# An antibody Fv at the strands of a Shewanella DUF4156 protein

The target was a DUF4156 domain-containing protein from Shewanella, and the sequence used may represent just one domain of it. The site lay mainly across its strands, with a loop and part of a helix also involved. Binding was never measured: all structures and outcomes described here were computed predictions.

Target sequence: MLLALVGLSACASNEPVLQSRINEAYDFEVTHCDSFAMVTGMGAGNAPLRAAKESAKTQGESLQGSHIVWLQEDQFDHGNRARVIAIVYKCLQ

Starting Fv: VH: QVQLVQSGAEVKKPGASVKVSCKAFGYTFTKYDIHWVRQAPGQGLEWVGWIGPEDGYTNYAQKFQGRVTMTRDTSISTAYMELSRLRSDDTAVYYCARDLEQAGVIAIWGQGTMVTVSS VL: DIQMTQSPSSVSASVGDRVTIACRASESVQIILNWYQQRPGKAPQLLIYAAHLLQSGVPSRFSGSGSGTDFTLTINSLQPEDFATYYCQQEYQMRETFGGGTKLEIK

Co-folded model of the target and the binder:
């Protein structure tokens, strides 16, 4: 956990919260969690599937999800574009 | 508030074309796909296709490939669907619809545009 | 394309009843299955997505279940405003498809 540094005088410091990263998981790894959203990522460029997955993970992180499970991955437009569909989970923390 | 407002009803003869507009309000138009779904009188929903408004990429149902063209004008936040070589079984209400804010699921619908094709 | 088959095509029920509507896909769509309500003369409205996730503002008497090819929509304690046609939809394939619809009539 990364805390923001604050305070000029007191020894109290608030380190920045560690960058919350949504964890990729398989469905069997999240049986104890609550699924609460479905996200769709779209990607293009040099690595369309990677871009699509990063988009979906960013969406899941903005929803404060802890885990993401991939349901569908498509490449289309002669491989120049990709779509992914995923379920976002909140696991006990 | 997020809203999609479509153009008014159209009456066309067989062989003509129709272009339906769908103007978006209350959100960043280029961030969400626009779907088109039609419904013939007394019938079910039929997906026509979608357009990605940022780059204009389109994906059409096979049934409409070659007859449908979806476009958009990002400067006025408006999507269009044009259907050519109309026939009587194209008579339907045509809906535009937008994805959910953070999912690719259709959630926000326009009011629909009735297109009637009759001789 | 994946075909979606709904059953029954219509159902009559009384206020307070529990109603279950089925949707079957011709091949697995995992849980990428949505449910829509369409009241007469209105555009469809999203009820449920990802087979079981309730859309914001939808009453809790609606629920969805299933995965793979077999799905259900359940309405507990039917209300007069639930008179509508219900559609399932798959988005697993890029070419989406809808079920044929189930018309719910209130006795």
């Amino acid at each position: 956990m990364l805390l923001a540094l604050v305070g000029l005088s007191a020894c109290a410091s608030n380190e920045p919260v560690l960058q919350s990263r949504i964890n990729e998981a398989y469905d069997f790894e999240v049986t104890h969690c609550d699924s609460f959203a479905m996200v769709t990522g779209m990607g293009a460029g040099n690595a369309p599937l990677r871009a699509a997955k990063e988009s979906a993970k960013t969406q899941g992180e903005s929803l404060q999800g802890s885990h993401i499970v991939w349901l569908q991955e498509d490449q289309f437009d002669h491989g120049n574009r990709a779509r992914v569909i995923a379920i976002v989970y909140k696991c006990l923390q | 508030q997020v809203q999609l407002v479509q153009s008014g009803a159209e009456v066309k003869k067989p062989g003509a074309s129709v272009k339906v507009s769908c103007k978006a309000f209350g959100y960043t138009f280029t961030k969400y796909d626009i779907h088109w779904v039609r419904q013939a009188p007394g019938q079910g929903l039929e997906w026509v296709g979608w357009i990605g408004p940022e780059d204009g990429y389109t994906n059409y149902a096979q049934k409409f490939q070659g007859r449908v063209t979806m476009t958009r004008d990002t400067s006025i936040s408006t999507a269009y669907m044009e259907l050519s070589r109309l026939r009587s079984d194209d008579t339907a209400v045509y809906y535009c619809a937008r994805d959910l804010e953070q999912a690719g699921v259709i959630a926000i619908w326009g009011q629909g545009t009735m297109v009637t094709v009759s001789s | 394309d994946i075909q979606m088959t709904q059953s029954p095509s219509s159902v009559s029920a009384s206020v307070g009843d529990r109603v279950t509507i089925a949707c079957r896909a011709s091949e697995s769509v995992q849980i990428i299955l949505n449910w829509y309500q369409q009241r007469p003369g209105k555009a469809p409205q999203l009820l449920i997505y990802a087979a079981h996730l309730l859309q914001s503002g939808v009453p809790s008497r609606f629920s969805g279940s299933g995965s793979g090819t077999d799905f259900t929509l359940t309405i507990n304690s039917l209300q007069p405003e639930d008179f509508a046609t219900y559609y399932c939809q798959q988005e697993y394939q890029m070419r989406e498809t809808f079920g044929g619809g189930t018309k719910l009539e209130i006795k």

Binder residues are marked HC (heavy chain) or LC (light chain), and unmarked residues belong to the target. Numbering is sequential along each chain and follows no antibody scheme.

At the start, the light chain covered a hydrophobic patch formed by target Met38, Leu71, Ile85 and Ile87, and hydrogen-bonded to Ser35, Gln72, Arg83 and the Leu71 backbone. Both chains met Phe76. The heavy chain also formed a salt bridge with Arg81 and reached Leu63 on the helix.

## The helix and the Arg81 side

Step 1 put leucine in place of HC Gln102, phenylalanine in place of LC Ile32 and aspartate in place of LC Gln93. The substitutions were predicted to compromise affinity severely relative to the parent, meaning the best design so far. HC Gln102 had rested on target Leu63 and LC Ile32 on Leu71 and Ile85, while LC Gln93 had grazed Arg83. The variant could not be placed reliably, so its contacts offered no explanation.

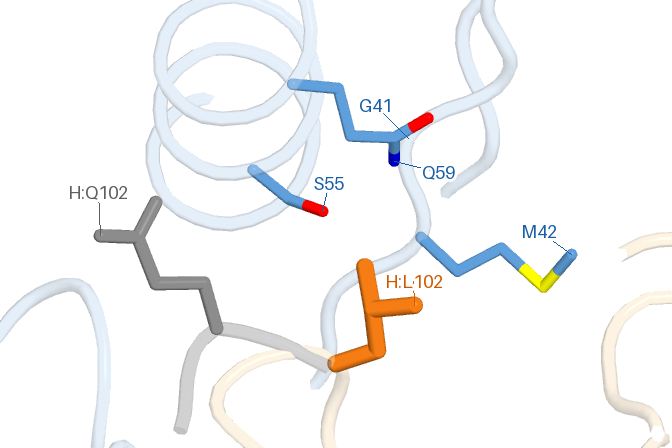
Leucine in place of HC Gln102 near target Gly41, Met42, Ser55 and Gln59, with the old binder laid onto the new pose (old side chain gray, new orange, target blue). The close-ups each come from a single predicted structure, whose polar contacts are dashed; the description keeps to bonds found in a majority of the models.

Step 2, glutamine in place of HC Asp55, was dropped for worse predicted binding. The aspartate had formed the salt bridge with target Arg81, whereas glutamine found no lasting partner, and nearby HC Tyr57 lost its contact with Phe76. The negative charge probably helped hold CDR-H2 against the target in a way a neutral amide could not.

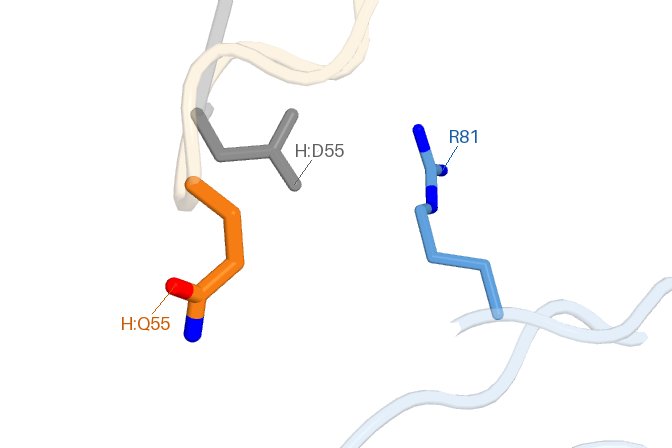
Glutamine in place of HC Asp55, with target Arg81.

Step 3 put histidine in place of HC Gln102. Set against the parent, this variant was a stronger predicted binder. Histidine kept the contact with target Leu63 and added a backbone-to-backbone hydrogen bond with Thr40, while HC Ala103 settled onto Met38. Because the new bond used main-chain atoms, the ring seemed to act by seating CDR-H3 better along the strand. This variant became the parent.

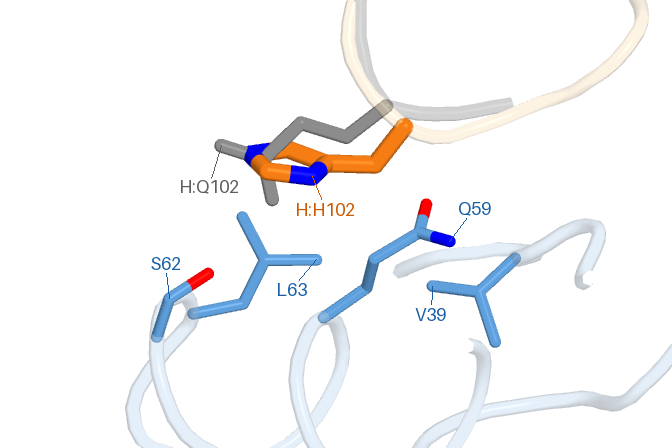
Histidine in place of HC Gln102, with target Val39, Gln59, Ser62 and Leu63.

## CDR-L3 and the surface around Phe76

Step 4 put threonine in place of HC Asp55, alanine in place of LC Glu91 and isoleucine in place of LC Met94. In silico, the combination lowered affinity sharply. Threonine only brushed target Arg81, forfeiting the salt bridge. LC Ala91 kept the backbone bond to Arg83, and LC Ile94 added Asp74 to methionine's contacts with Phe76 and Arg83. Although LC Ile32 gained Met38, HC His102 left Leu63, and both it and HC Gly104 lost backbone bonds to Thr40. Step 2 made the missing salt bridge a likely contributor.

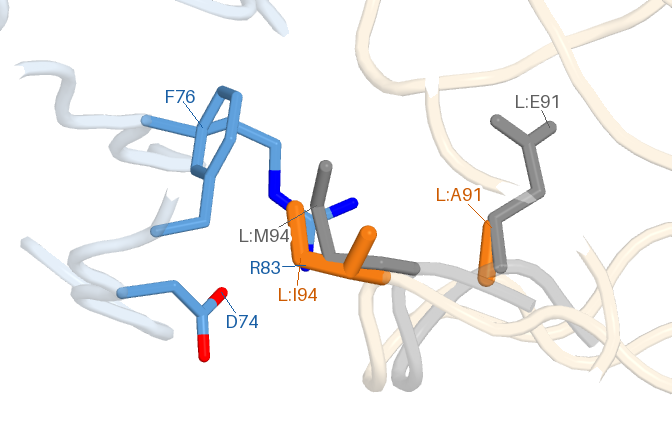
Isoleucine in place of LC Met94 and alanine in place of LC Glu91, with target Asp74, Phe76 and Arg83.

Step 5 put phenylalanine in place of HC Tyr32, alanine in place of LC Gln30 and leucine in place of LC Met94. Predicted recognition of the target was better. Leucine lay against target Asp74 as well as Phe76 and Arg83, and HC His102 gained a hydrogen bond to Gln59. LC Ala30 gave up glutamine's bond to the Leu71 backbone, and neither ring at HC position 32 engaged the target steadily. Leucine may have fitted beside Phe76 better than flexible methionine, but its effect was not isolated. All three substitutions were carried forward.

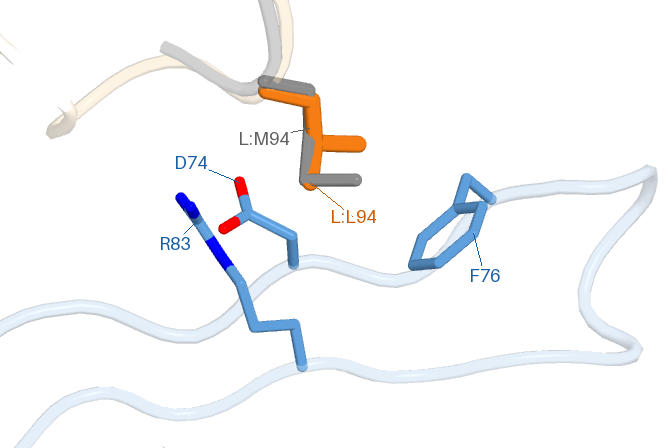
Leucine in place of LC Met94, with target Asp74, Phe76 and Arg83.

## The strands around Met38 and Ile85

Step 6 put serine in place of both HC Lys31 and LC Ala30, and phenylalanine in place of LC Leu53. These substitutions were predicted to compromise affinity. Neither serine site had a lasting target contact before or after. LC Leu53 had covered target Phe36 and Ala37, but the larger ring lay against Ser35 instead. CDR-H3 also lost its Gln59 bond, its Met38 contact and the bond from HC Gly104 to Thr40, suggesting that the Fv had shifted.

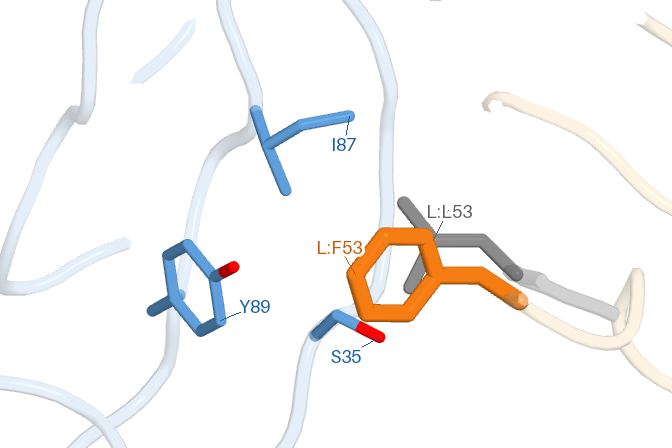
Phenylalanine in place of LC Leu53 near target Ser35, Ile87 and Tyr89, with the old binder laid onto the new pose.

Step 7, leucine in place of LC Ile32, was dropped because modelled binding was far worse. The side chain kept target Ile85 but exchanged Leu71 for Met38. HC His102 came away from Gln59, and HC Gly104 lost its bond to Thr40. The two residues are equal in size and differ in branching, so this patch appeared to need a particular shape as well as hydrophobicity.

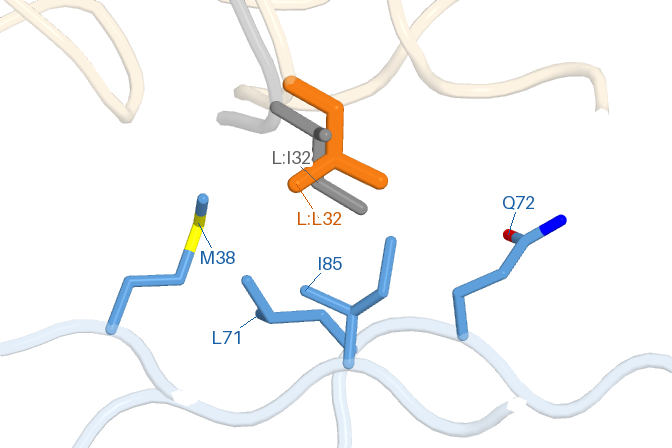
Leucine in place of LC Ile32, with target Met38, Leu71, Gln72 and Ile85.

Step 8 put serine in place of HC Lys31, proline in place of HC Gly104 and phenylalanine in place of LC Leu53. Compared with the parent, this was a much weaker predicted binder. Serine stayed out of contact, and phenylalanine added target Ser35 to Phe36 and Ala37. Proline touched Met38, Val39 and Thr40 but lacked glycine's backbone bond to Thr40. HC His102 lost both hydrogen bonds, and HC Trp50 left Phe76. The added packing apparently could not offset these losses.

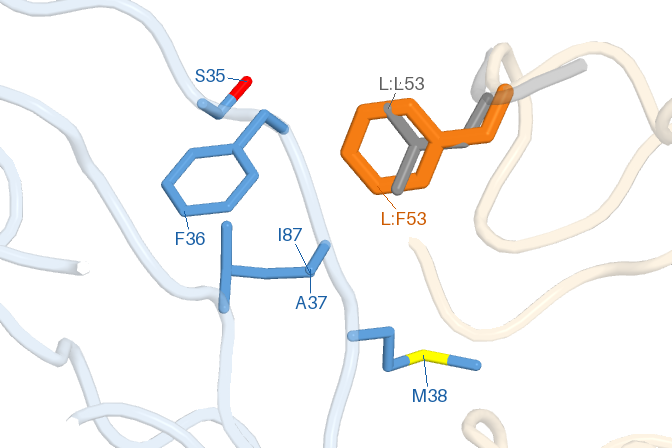
Phenylalanine in place of LC Leu53, with target Ser35, Phe36, Ala37, Met38 and Ile87.

Step 9 put valine in place of LC Ile31, leucine in place of LC Ile32 and phenylalanine in place of LC Leu53. In silico, affinity fell steeply. The shorter valine kept target Leu71 but no longer reached Ile87. Leucine added Gln72 to Leu71 and Ile85, and phenylalanine kept Phe36 while trading Ala37 for Ser35 and Ile87. HC His102 lost its Thr40 bond and its hold on Gln59. Given step 7, LC Leu32 could have explained much of the decline.

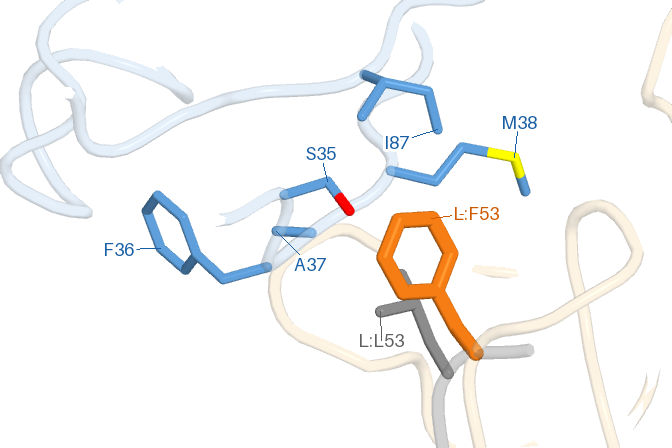
Phenylalanine in place of LC Leu53, beside target Ser35 to Met38 and Ile87.

## CDR-H1 and the loops facing Phe76

Step 10 put serine in place of HC Lys31 alone. Predicted recognition was essentially intact, and the parent was retained. Neither residue made steady contact with the target, which suggested that the losses in steps 6 and 8 came from the accompanying substitutions.

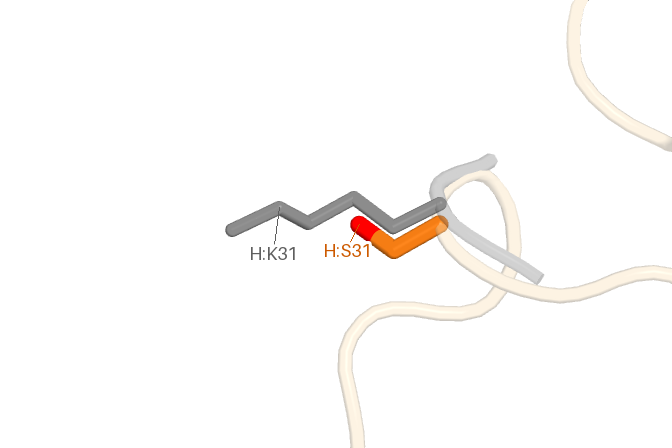
Serine in place of HC Lys31, with no target residue near enough to draw.

Step 11 put glutamate in place of HC Tyr57, valine in place of LC Leu53 and aspartate in place of LC Leu94. Together they were predicted to compromise affinity severely. HC Tyr57 had covered target Phe76, Asp77 and Arg81; LC Leu53 had met Phe36 and Ala37; and LC Leu94 had met Asp74, Phe76 and Arg83. No dependable pose emerged for comparison. Plausibly, the two carboxylates removed nonpolar cover from Phe76 and repelled the target's aspartates.

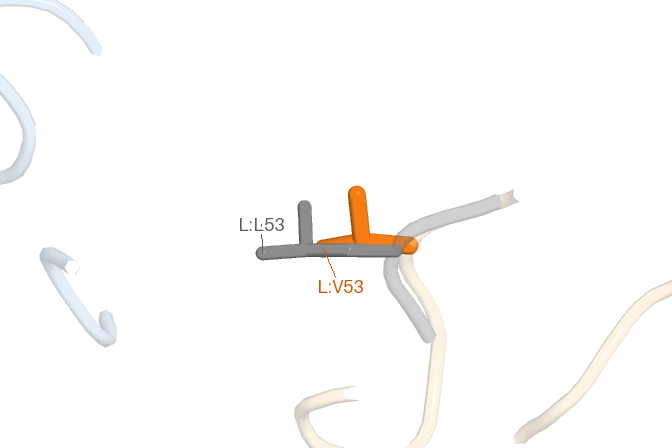
Valine in place of LC Leu53, with the old binder laid onto the new pose and no target residue near enough to draw.

Step 12 put proline in place of LC Glu91, phenylalanine in place of LC Tyr92 and isoleucine in place of LC Leu94. The variant was dropped, with far worse predicted binding. Both backbone bonds to target Arg83 survived. Phenylalanine, which lacks tyrosine's hydroxyl, still touched Gln72, but the side-chain and backbone bonds to that residue were gone. Isoleucine kept Phe76 and Arg83 but missed Asp74, and HC His102 lost its links to Thr40 and Gln59. No single substitution could be blamed.

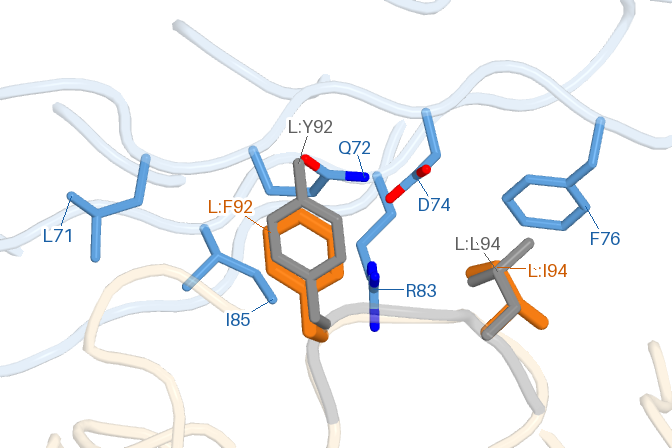
Phenylalanine in place of LC Tyr92 and isoleucine in place of LC Leu94, with target residues including Gln72, Asp74, Phe76 and Arg83.

## CDR-H3 along Thr40

Step 13 put asparagine in place of HC Asp55, tyrosine in place of HC Ala103 and serine in place of LC Ala50. Set against the parent, the variant was a far weaker modelled binder. The pose changed, and asparagine merely grazed target Asp77 and Asn80, without the Arg81 salt bridge. Both alanines had rested on Met38; tyrosine now lay on Met42, Gly43 and Ala44, while serine skimmed Thr40. The original arrangement may have had no room for the large ring.

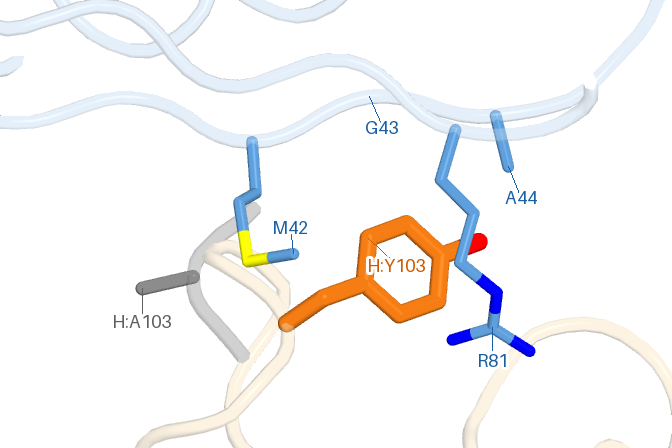
Tyrosine in place of HC Ala103 near target Met42, Gly43, Ala44 and Arg81, with the old binder laid onto the new pose.

Step 14 put proline in place of HC Gly104 alone. In silico, it lowered affinity greatly. Proline pressed against target Met38, Thr40 and Ile85, but the backbone bond to Thr40 disappeared and HC Ala103 left Met38. Proline has no amide hydrogen and restricts the backbone, either of which could have spoiled the fit to the strand. This also offered a likely explanation for much of step 8.

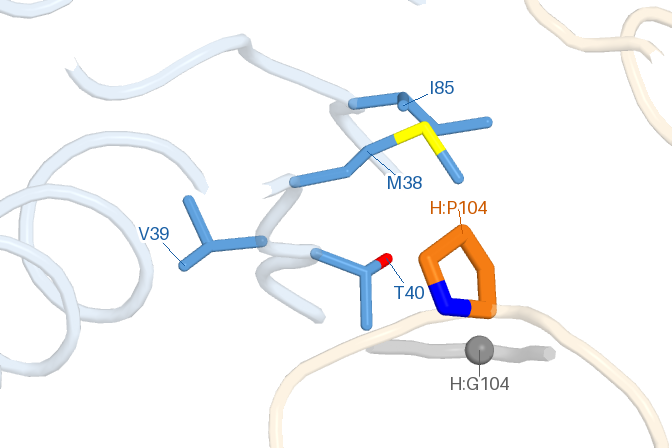
Proline in place of HC Gly104, with target Met38, Val39, Thr40 and Ile85.

Step 15 put isoleucine in place of HC Tyr57, threonine in place of HC Ala103 and asparagine in place of LC Leu94. Predicted recognition was much poorer. In the parent, HC Ala103 had touched target Met38, and the other two residues had shared Phe76. The new pose was too uncertain to interpret, as in step 11, which had altered the same two Phe76 partners.

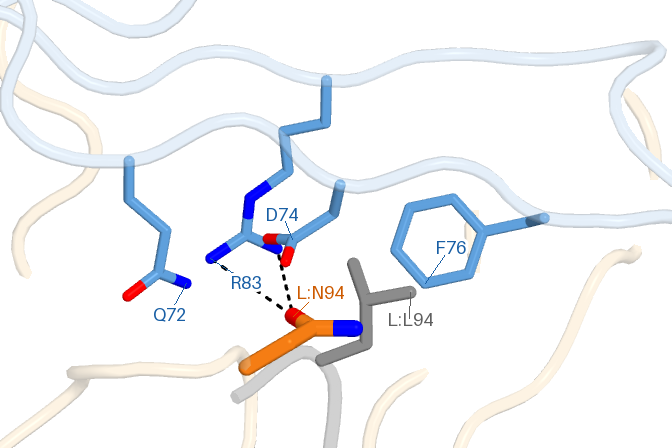
Asparagine in place of LC Leu94, with target Gln72, Asp74, Phe76 and Arg83.

Step 16 put glutamine back in place of HC His102. The substitution was predicted to compromise affinity. Glutamine retained target Leu63 but lost the backbone bond to Thr40 and both the hydrogen bond and the packing with Gln59. This agreed with step 3 and supported histidine as a bridge between strand and helix.

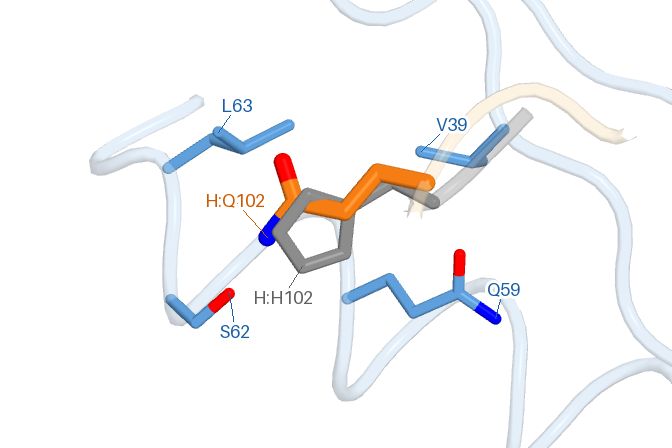
Glutamine in place of HC His102, with target Val39, Gln59, Ser62 and Leu63.

## The whole interface

The best design was the parent established in step 5. It carried phenylalanine in place of HC Tyr32, histidine in place of HC Gln102, alanine in place of LC Gln30 and leucine in place of LC Met94. Its predicted binding was far better than that of the starting Fv, and its interface was modelled with confidence.

Final Fv: VH: QVQLVQSGAEVKKPGASVKVSCKAFGYTFTKFDIHWVRQAPGQGLEWVGWIGPEDGYTNYAQKFQGRVTMTRDTSISTAYMELSRLRSDDTAVYYCARDLEHAGVIAIWGQGTMVTVSS VL: DIQMTQSPSSVSASVGDRVTIACRASESVAIILNWYQQRPGKAPQLLIYAAHLLQSGVPSRFSGSGSGTDFTLTINSLQPEDFATYYCQQEYQLRETFGGGTKLEIK

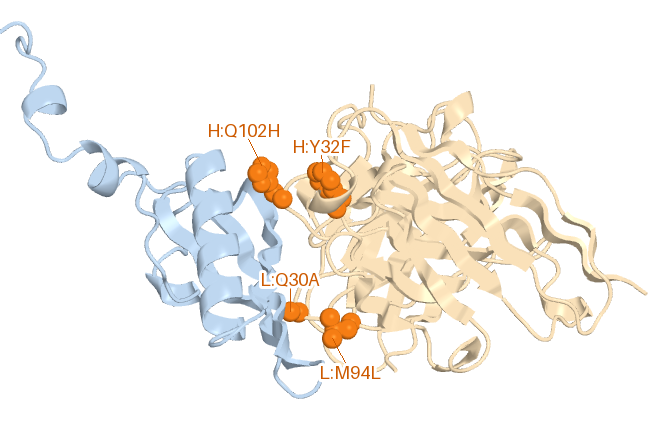
The final complex, with the target pale blue, the binder pale orange and side chains that differ from the start as orange spheres.

The predictions favored a CDR-H3 that bonded through its backbone to target Thr40, with histidine at HC 102 reaching Gln59 and Leu63 and glycine at HC 104. They also favored a negative charge at HC 55 opposite Arg81, and the branching of isoleucine at LC 32 over Leu71 and Ile85. Single substitutions supported each of these preferences.

Less directly, the combined substitutions favored aromatic HC Tyr57 and nonpolar LC Leu94 around Phe76, hydrogen-bonding LC Tyr92 at Gln72, small HC Ala103 and LC Ala50 against Met38, and aliphatic LC Ile31 and LC Leu53 on the strands. The changes to avoid were a neutral residue at HC 55, proline at HC 104 and leucine at LC 32, and probably also acidic or small polar residues beside Phe76 and extra bulk at HC 103 or LC 53. In these models, added packing did not compensate for losing the hydrogen bonds of CDR-H3.